Mutations in a minibinder against an Escherichia coli H-NS family protein

The target was an H-NS family nucleoid-associated regulatory protein from Escherichia coli.

Target sequence: MEMSDEDFNQVKDNLEKAIEQRNELKDSLAIIKKYMDDAGVTAEDVYREFGKKLQTGRKNDSGESNKYRYEYNGQIMYWTGQGRRPSVIAEAIKAGGSLDDFLISQGTSSSCSDYE

Starting binder sequence: SEAARRAEQREIARALMRILRYLREESEDEDIRELLQEMIEIADLAPGASPGLFHTAMLGLIGFALYVQEHPDELDEMFNFLDRLKREIRRALQ

All structures here were computed, and every binding outcome is a prediction drawn from those models rather than a measurement.

Design 1. In the starting binder, which served as the first baseline, leucine 16 was mutated to tyrosine and glutamate 77 to asparagine. Predicted binding was greatly reduced. Leu16, in helix 1, had only grazed target Ile32, while Glu77, in helix 4, had rested against target Arg58. The mutant could not be placed reliably on the target, so there were no new contacts to interpret. A bulky tyrosine may have disturbed the packing around helix 1, but this design could not separate the two mutations. Neither was kept.

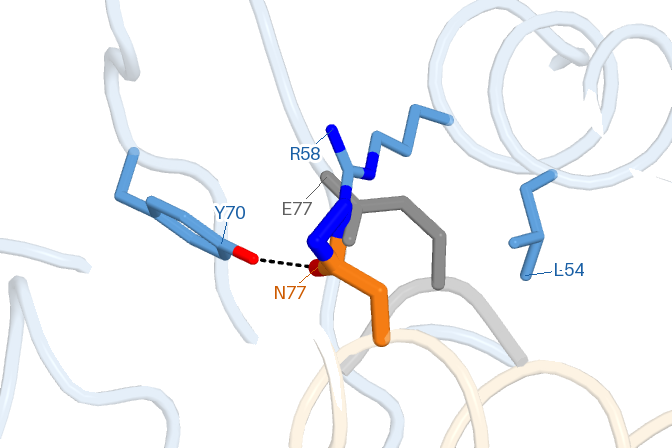
Binder glutamate 77 to asparagine, with the old side chain in gray, the new one in orange, and target Leu54, Arg58 and Tyr70 in blue. Each close-up shows one of several predicted models, with close polar atoms joined by dashes; the discussion ignores those that don't recur across predictions.

Design 2. Mutating histidine 55 to aspartate, in binder helix 3, left predicted binding essentially unchanged. The histidine had both lain against target Tyr35 and hydrogen-bonded to it, and the aspartate retained only the hydrogen bond. The packing of the histidine ring therefore seemed dispensable, at least with a polar partner for the tyrosine still present. The starting binder remained the baseline.

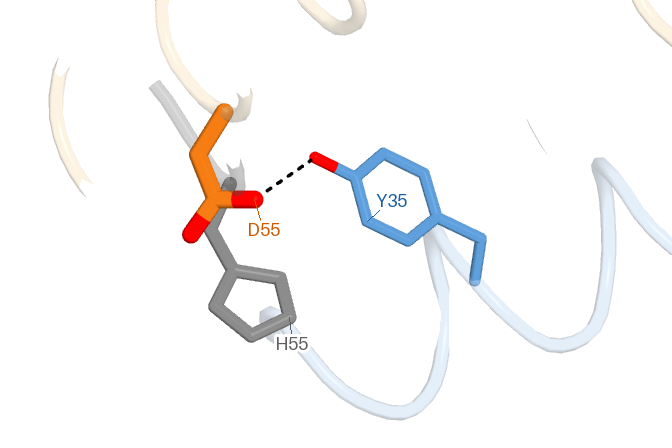
Binder histidine 55 to aspartate, shown with target Tyr35.

Design 3. This design combined glycine 60 to glutamate, in helix 3, with aspartate 83 to isoleucine, in helix 4. It was predicted to bind much more tightly. Gly60 had scarcely reached target Phe50, whereas Glu60 lay along target Lys53 and formed salt bridges with that lysine and target Arg58. Position 83 stayed peripheral, trading glancing contact with target Thr80 and Gln82 for equally light contact with Trp79 and Thr80. Elsewhere, binder Phe54, Glu77 and Phe81 gained contact with target Tyr35, Leu54 and Arg58, respectively, although binder Ile62 lost target Tyr35 and binder Phe64 lost target Leu54. A carboxylate facing a basic patch was the most plausible source of the gain, but neither mutation was tested alone. Both were carried forward in the new baseline.

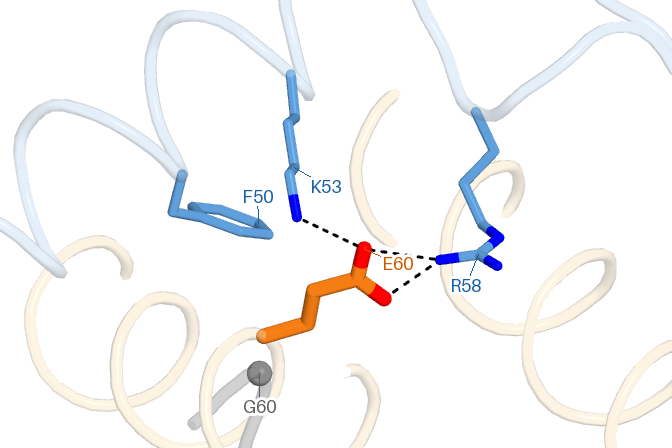
Binder glycine 60 to glutamate, shown with target Phe50, Lys53 and Arg58.

Design 4. With arginine 18 mutated to asparagine in helix 1, the binder was predicted to bind about as tightly as the baseline. Either side chain hydrogen-bonded to target Ser28, suggesting that a small neutral amide could serve here without arginine's length or charge. A salt bridge between binder Glu34 and target Arg84 also disappeared, at no evident cost. The mutation was not retained.

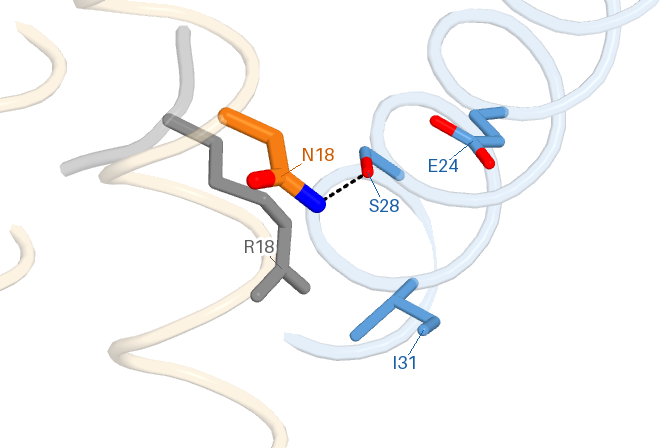
Binder arginine 18 to asparagine, with target Glu24, Ser28 and Ile31.

Design 5. Helix 3 received two mutations, threonine 56 to serine and glycine 63 to asparagine. The design was predicted to bind far more weakly. Thr56 had brushed target Lys53, and Ser56 made no consistent contact. Gly63 had sat just within reach of target Val46 and Phe50; Asn63 pressed against both and hydrogen-bonded to the backbone of target Tyr47. Meanwhile, binder Ile62 lost target Val46, binder Phe54 lost target Tyr35, and the salt bridge from binder Glu60 to target Arg58 broke. The added side chain may have wedged the helices apart, though a contribution from Ser56 could not be excluded. The baseline stood.

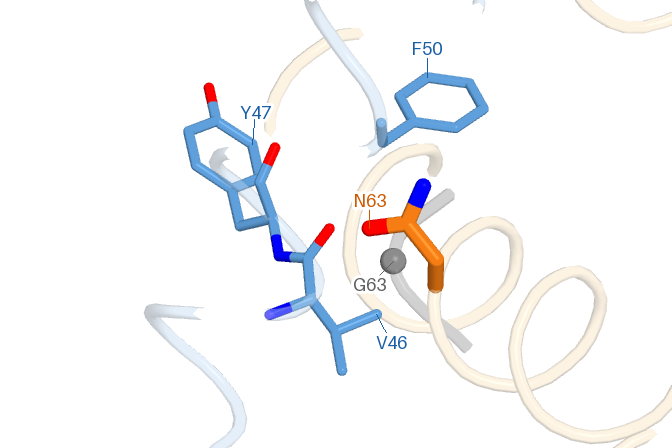
Binder glycine 63 to asparagine, with target Val46, Tyr47 and Phe50.

Design 6. Mutation of phenylalanine 81 to isoleucine, in helix 4, sharply reduced predicted binding. The ring had spanned target Phe50, Lys53, Leu54 and Arg58, of which isoleucine reached only Lys53 and Leu54. The binder shifted on the target, and target Arg58 paired with binder Glu74 in place of Glu60. Hydrogen bonds to target Tyr72 and Ser87 were also lost. Hydrophobicity alone was apparently insufficient, probably because a shorter, branched side chain could not cover the surface that the flat ring had. Phe81 was kept.

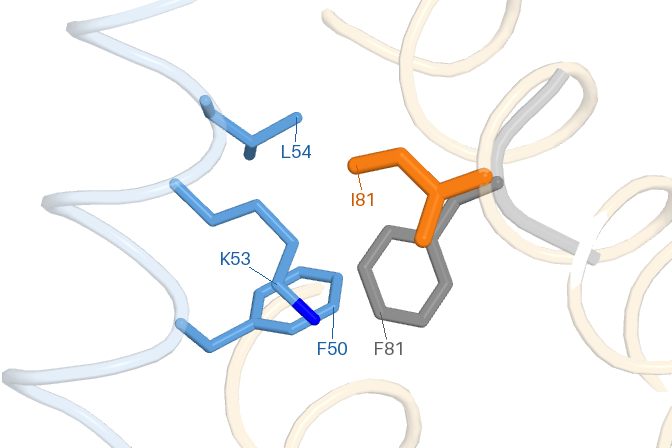
Binder phenylalanine 81 to isoleucine, with the old binder superposed on the new pose and target Phe50, Lys53 and Leu54 drawn.

Design 7. Isoleucine 62 to lysine, in helix 3, was paired with arginine 91 to asparagine, in helix 4. Predicted binding fell steeply. Ile62 had nestled among target Ile32, Met36 and Val46, and Arg91 had formed a salt bridge with target Asp61. No trustworthy arrangement of the complex emerged for the mutant. Burying a charge among nonpolar side chains is costly, which made Lys62 the likelier cause, although losing the arginine may also have mattered. Both mutations were dropped.

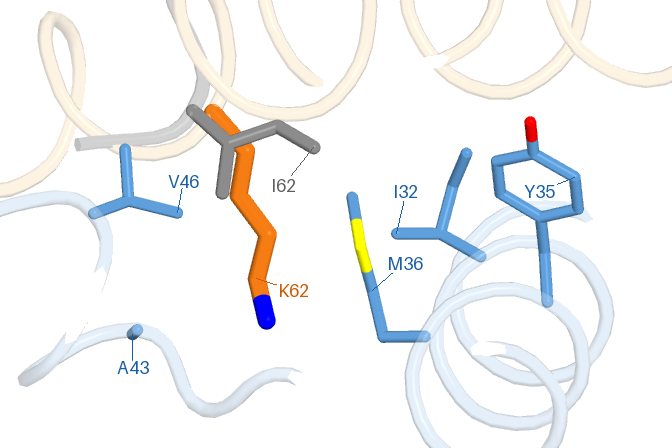
Binder isoleucine 62 to lysine, with target Ile32, Tyr35, Met36, Ala43 and Val46.

Design 8. Changing phenylalanine 64 to methionine, in helix 3, improved predicted binding. Both residues lay against target Phe50, so the direct contact did not explain the difference. Nearby, binder Met78 gained contact with that same phenylalanine and binder His71 with target Tyr47, while binder Glu34 and Asp73 lost their contacts with target Arg84 and Tyr72, respectively. The flexible methionine may have let its neighbors settle more closely around the target's aromatic rings. This design became the baseline.

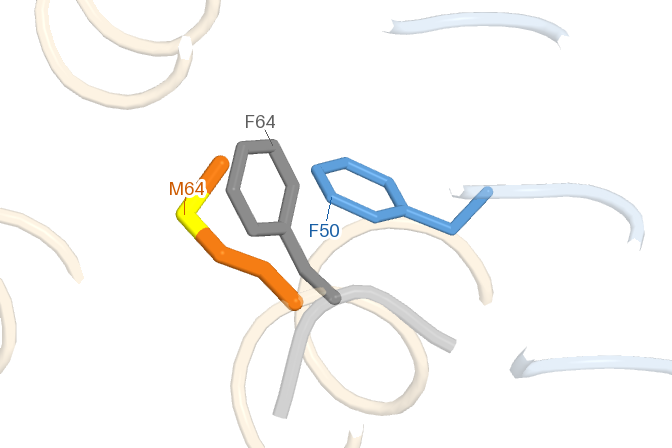
Binder phenylalanine 64 to methionine, shown with target Phe50.

Design 9. Glycine 63 was mutated to serine in helix 3, and phenylalanine 79 to histidine in helix 4. The resulting binder was predicted to bind much more weakly. His79 leaned on target Arg84, as the phenylalanine had. Ser63 turned glycine's faint contact with target Val46 and Phe50 into direct packing and added a hydrogen bond to the Val46 backbone. However, binder Glu60, Ile62 and Leu66 lost their packing against target Lys53, Val46 and Tyr47, respectively. The resemblance to design 5 suggested that even a small side chain crowded this spot, though the second mutation again left room for doubt. Neither was adopted.

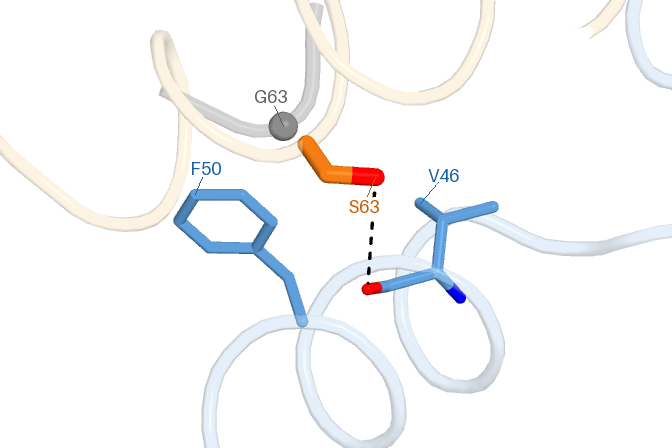
Binder glycine 63 to serine, with target Val46 and Phe50.

Design 10. The single mutation of glycine 63 to phenylalanine greatly reduced predicted binding. The ring reached target Met36, Val46 and Phe50, yet binder Glu60, Ile62 and Leu66 lost the same packing as in design 9. This time position 63 alone was responsible. Since polar and nonpolar replacements had all been accompanied by lost contacts along helix 3, the simplest reading was steric: glycine allowed a close approach that these side chains obstructed. The baseline retained Gly63.

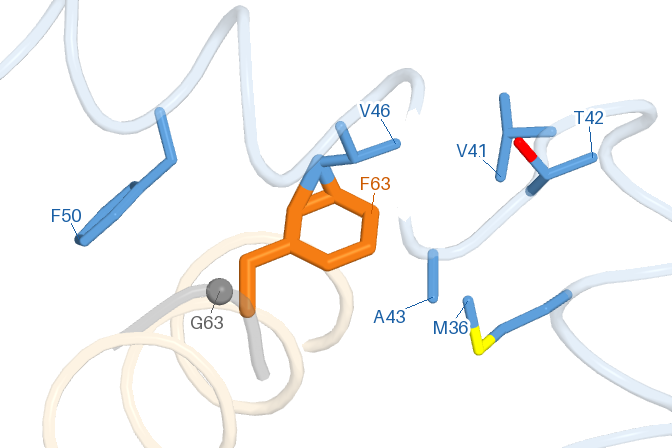
Binder glycine 63 to phenylalanine, with target residues including Met36, Val46 and Phe50.

Design 11. Aspartate 76 to glutamate and leucine 85 to methionine, both in helix 4, together left predicted binding about the same. Asp76 had formed a salt bridge with target Arg84, touched target Pro86 and Ser87, and hydrogen-bonded to the Ser87 backbone. Leu85 had rested against target Arg58. Neither replacement held a persistent contact, and the salt bridge from binder Asp31 to target Arg84 vanished too. The contacts did not account for such tolerance, unless these interactions with the target's loops contributed little. The baseline did not change.

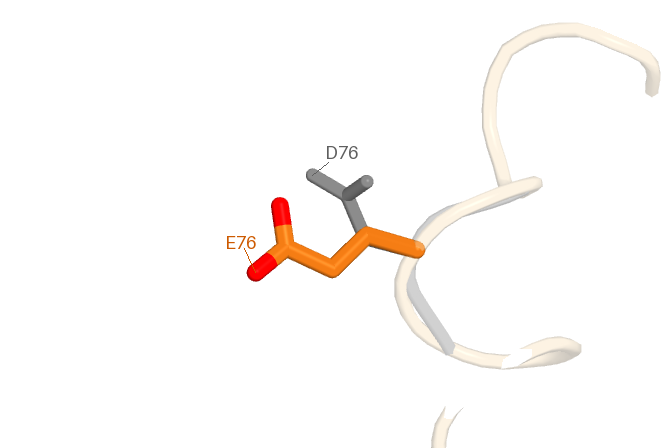
Binder aspartate 76 to glutamate, with the old binder overlaid on the new pose and no target residue near enough to draw.

Design 12. When glutamate 70, at the end of helix 3, was mutated to proline, the binder was predicted to bind far more weakly. Glu70 had lain against target Tyr47, whereas proline made no lasting contact. The binder moved, bringing its Asp73, Glu74 and Glu77 against target Arg58, Leu54 and Gly57, respectively. Binder Glu60 lost its salt bridge to target Arg58, and binder His55 its packing against target Tyr35. Proline restricts the backbone and lacks an amide hydrogen, so distortion of the helix end could have caused these wider changes. It was not kept.

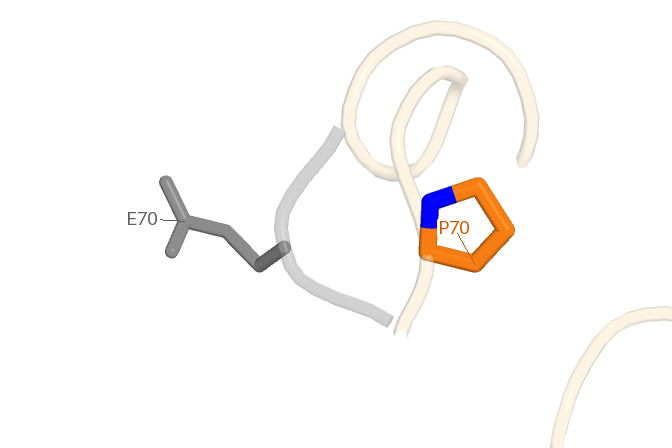
Binder glutamate 70 to proline, with the old binder superposed on the new pose and no target residue close enough to show.

Design 13. Glycine 52 to alanine was combined with glutamate 60 to aspartate, both in helix 3. Predicted binding was effectively unchanged. Position 52 had no stable contact with the target in either form. The shorter Asp60 preserved the salt bridge to target Lys53 but gave up packing against it, along with the bridge to target Arg58. That arginine also lost contact with binder Phe81, Arg84 and Leu85. An acid within reach of the lysine thus appeared sufficient. The baseline kept Gly52 and Glu60.

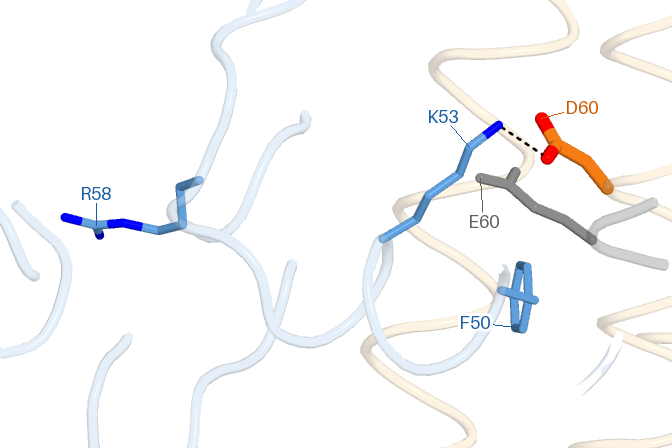
Binder glutamate 60 to aspartate, with target Phe50, Lys53 and Arg58.

Design 14. Mutating glutamate 70 to isoleucine made no appreciable difference to predicted binding. Isoleucine sat against target Tyr47 as glutamate had, and the loss of the salt bridge between binder Asp31 and target Arg84 was again tolerated. Position 70 evidently did not need a charge, which supported a backbone explanation for the effect of proline. The mutation was not carried forward.

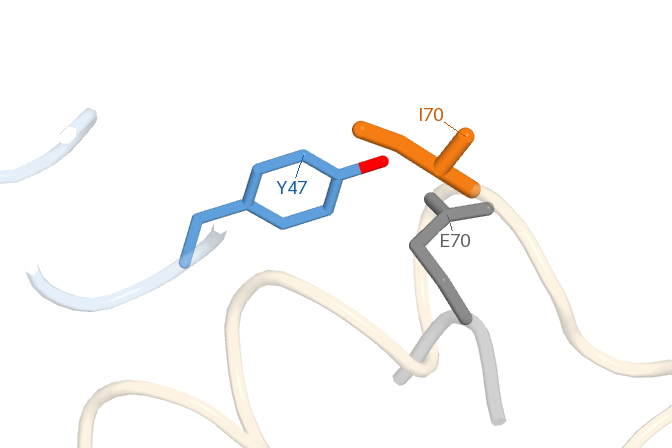
Binder glutamate 70 to isoleucine, shown with target Tyr47.

Design 15. A binder with methionine 58 mutated to isoleucine, in helix 3, was predicted to bind about as well as the baseline. Both side chains contacted target Tyr35, suggesting that either nonpolar shape suited its ring. Binder Arg84 gained a hydrogen bond to the backbone of target Arg58 without evident benefit. Met58 stayed.

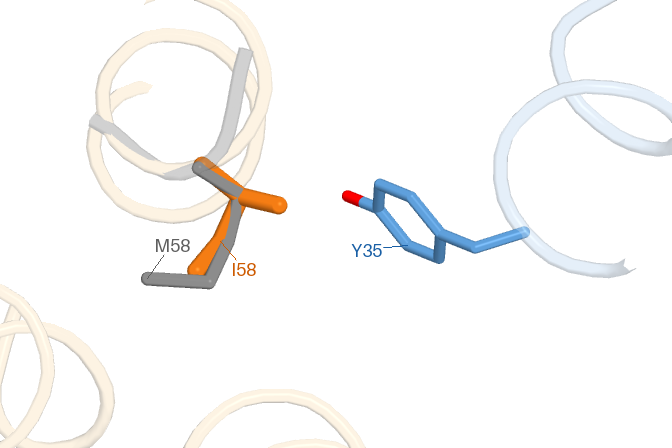
Binder methionine 58 to isoleucine, shown with target Tyr35.

Design 16. After mutation of glutamate 77 to alanine, in helix 4, predicted binding was roughly unchanged. Alanine maintained the contact with target Leu54, and binder Arg84 again hydrogen-bonded to the backbone of target Arg58. The carboxylate therefore seemed unnecessary. This pointed toward Tyr16 as the difficulty in design 1, although that design had a different baseline and asparagine at position 77. The alanine was not adopted.

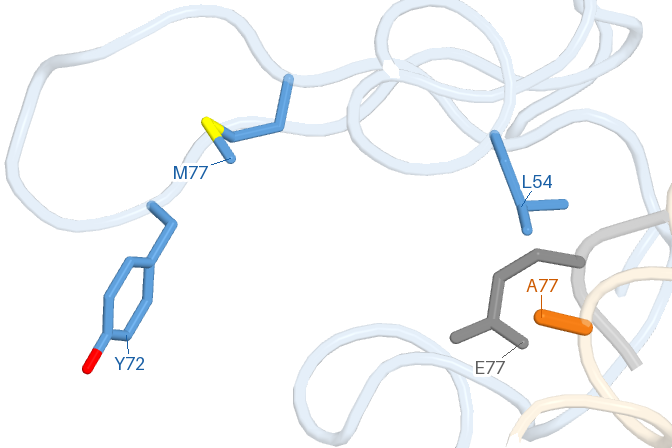
Binder glutamate 77 to alanine, with target Leu54, Tyr72 and Met77.

The best binder overall was design 8, which carried glycine 60 to glutamate, phenylalanine 64 to methionine and aspartate 83 to isoleucine. It was predicted to bind much more tightly than the starting binder, and its interface was modeled with confidence.

Final binder sequence: SEAARRAEQREIARALMRILRYLREESEDEDIRELLQEMIEIADLAPGASPGLFHTAMLELIGMALYVQEHPDELDEMFNFLIRLKREIRRALQ

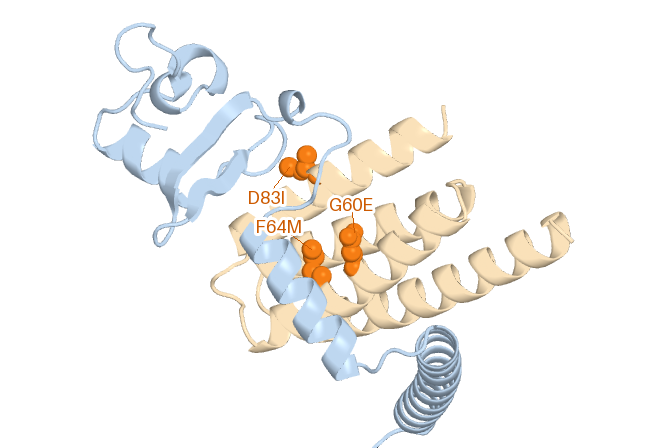
The whole final complex, with the target in pale blue, the binder in pale orange and the side chains that differ from the start as orange spheres.

Taken together, the predictions favored a binder that fitted closely against the nonpolar faces of the target's helices. Binder Ala15 and Ile19, which were never varied, covered the region around target Ile32, and the likewise untested binder Leu66 and Tyr67 met target Tyr47. The mutations pointed to glycine at binder position 63, beside target Val46 and Phe50, and a broad aromatic ring at 81, across target Phe50 and Leu54. Methionine was preferred to phenylalanine at 64. Paired mutations gave less direct support for a hydrophobic residue at 62 and for an acid at 60, facing target Lys53, whose benefit was never separated from that of Ile83.

The models were more permissive at binder positions 18 and 55, which accepted other hydrogen-bonding residues, and at 58, 70 and 77, which accepted nonpolar replacements. Salt bridges to target Arg84 appeared expendable. The predictions argued against a side chain at binder position 63, a smaller branched residue at 81, proline at 70 and, less certainly, a charge at 62 or a bulky ring at 16. They favored preserving the close fit of helix 3 over adding local contacts at its expense.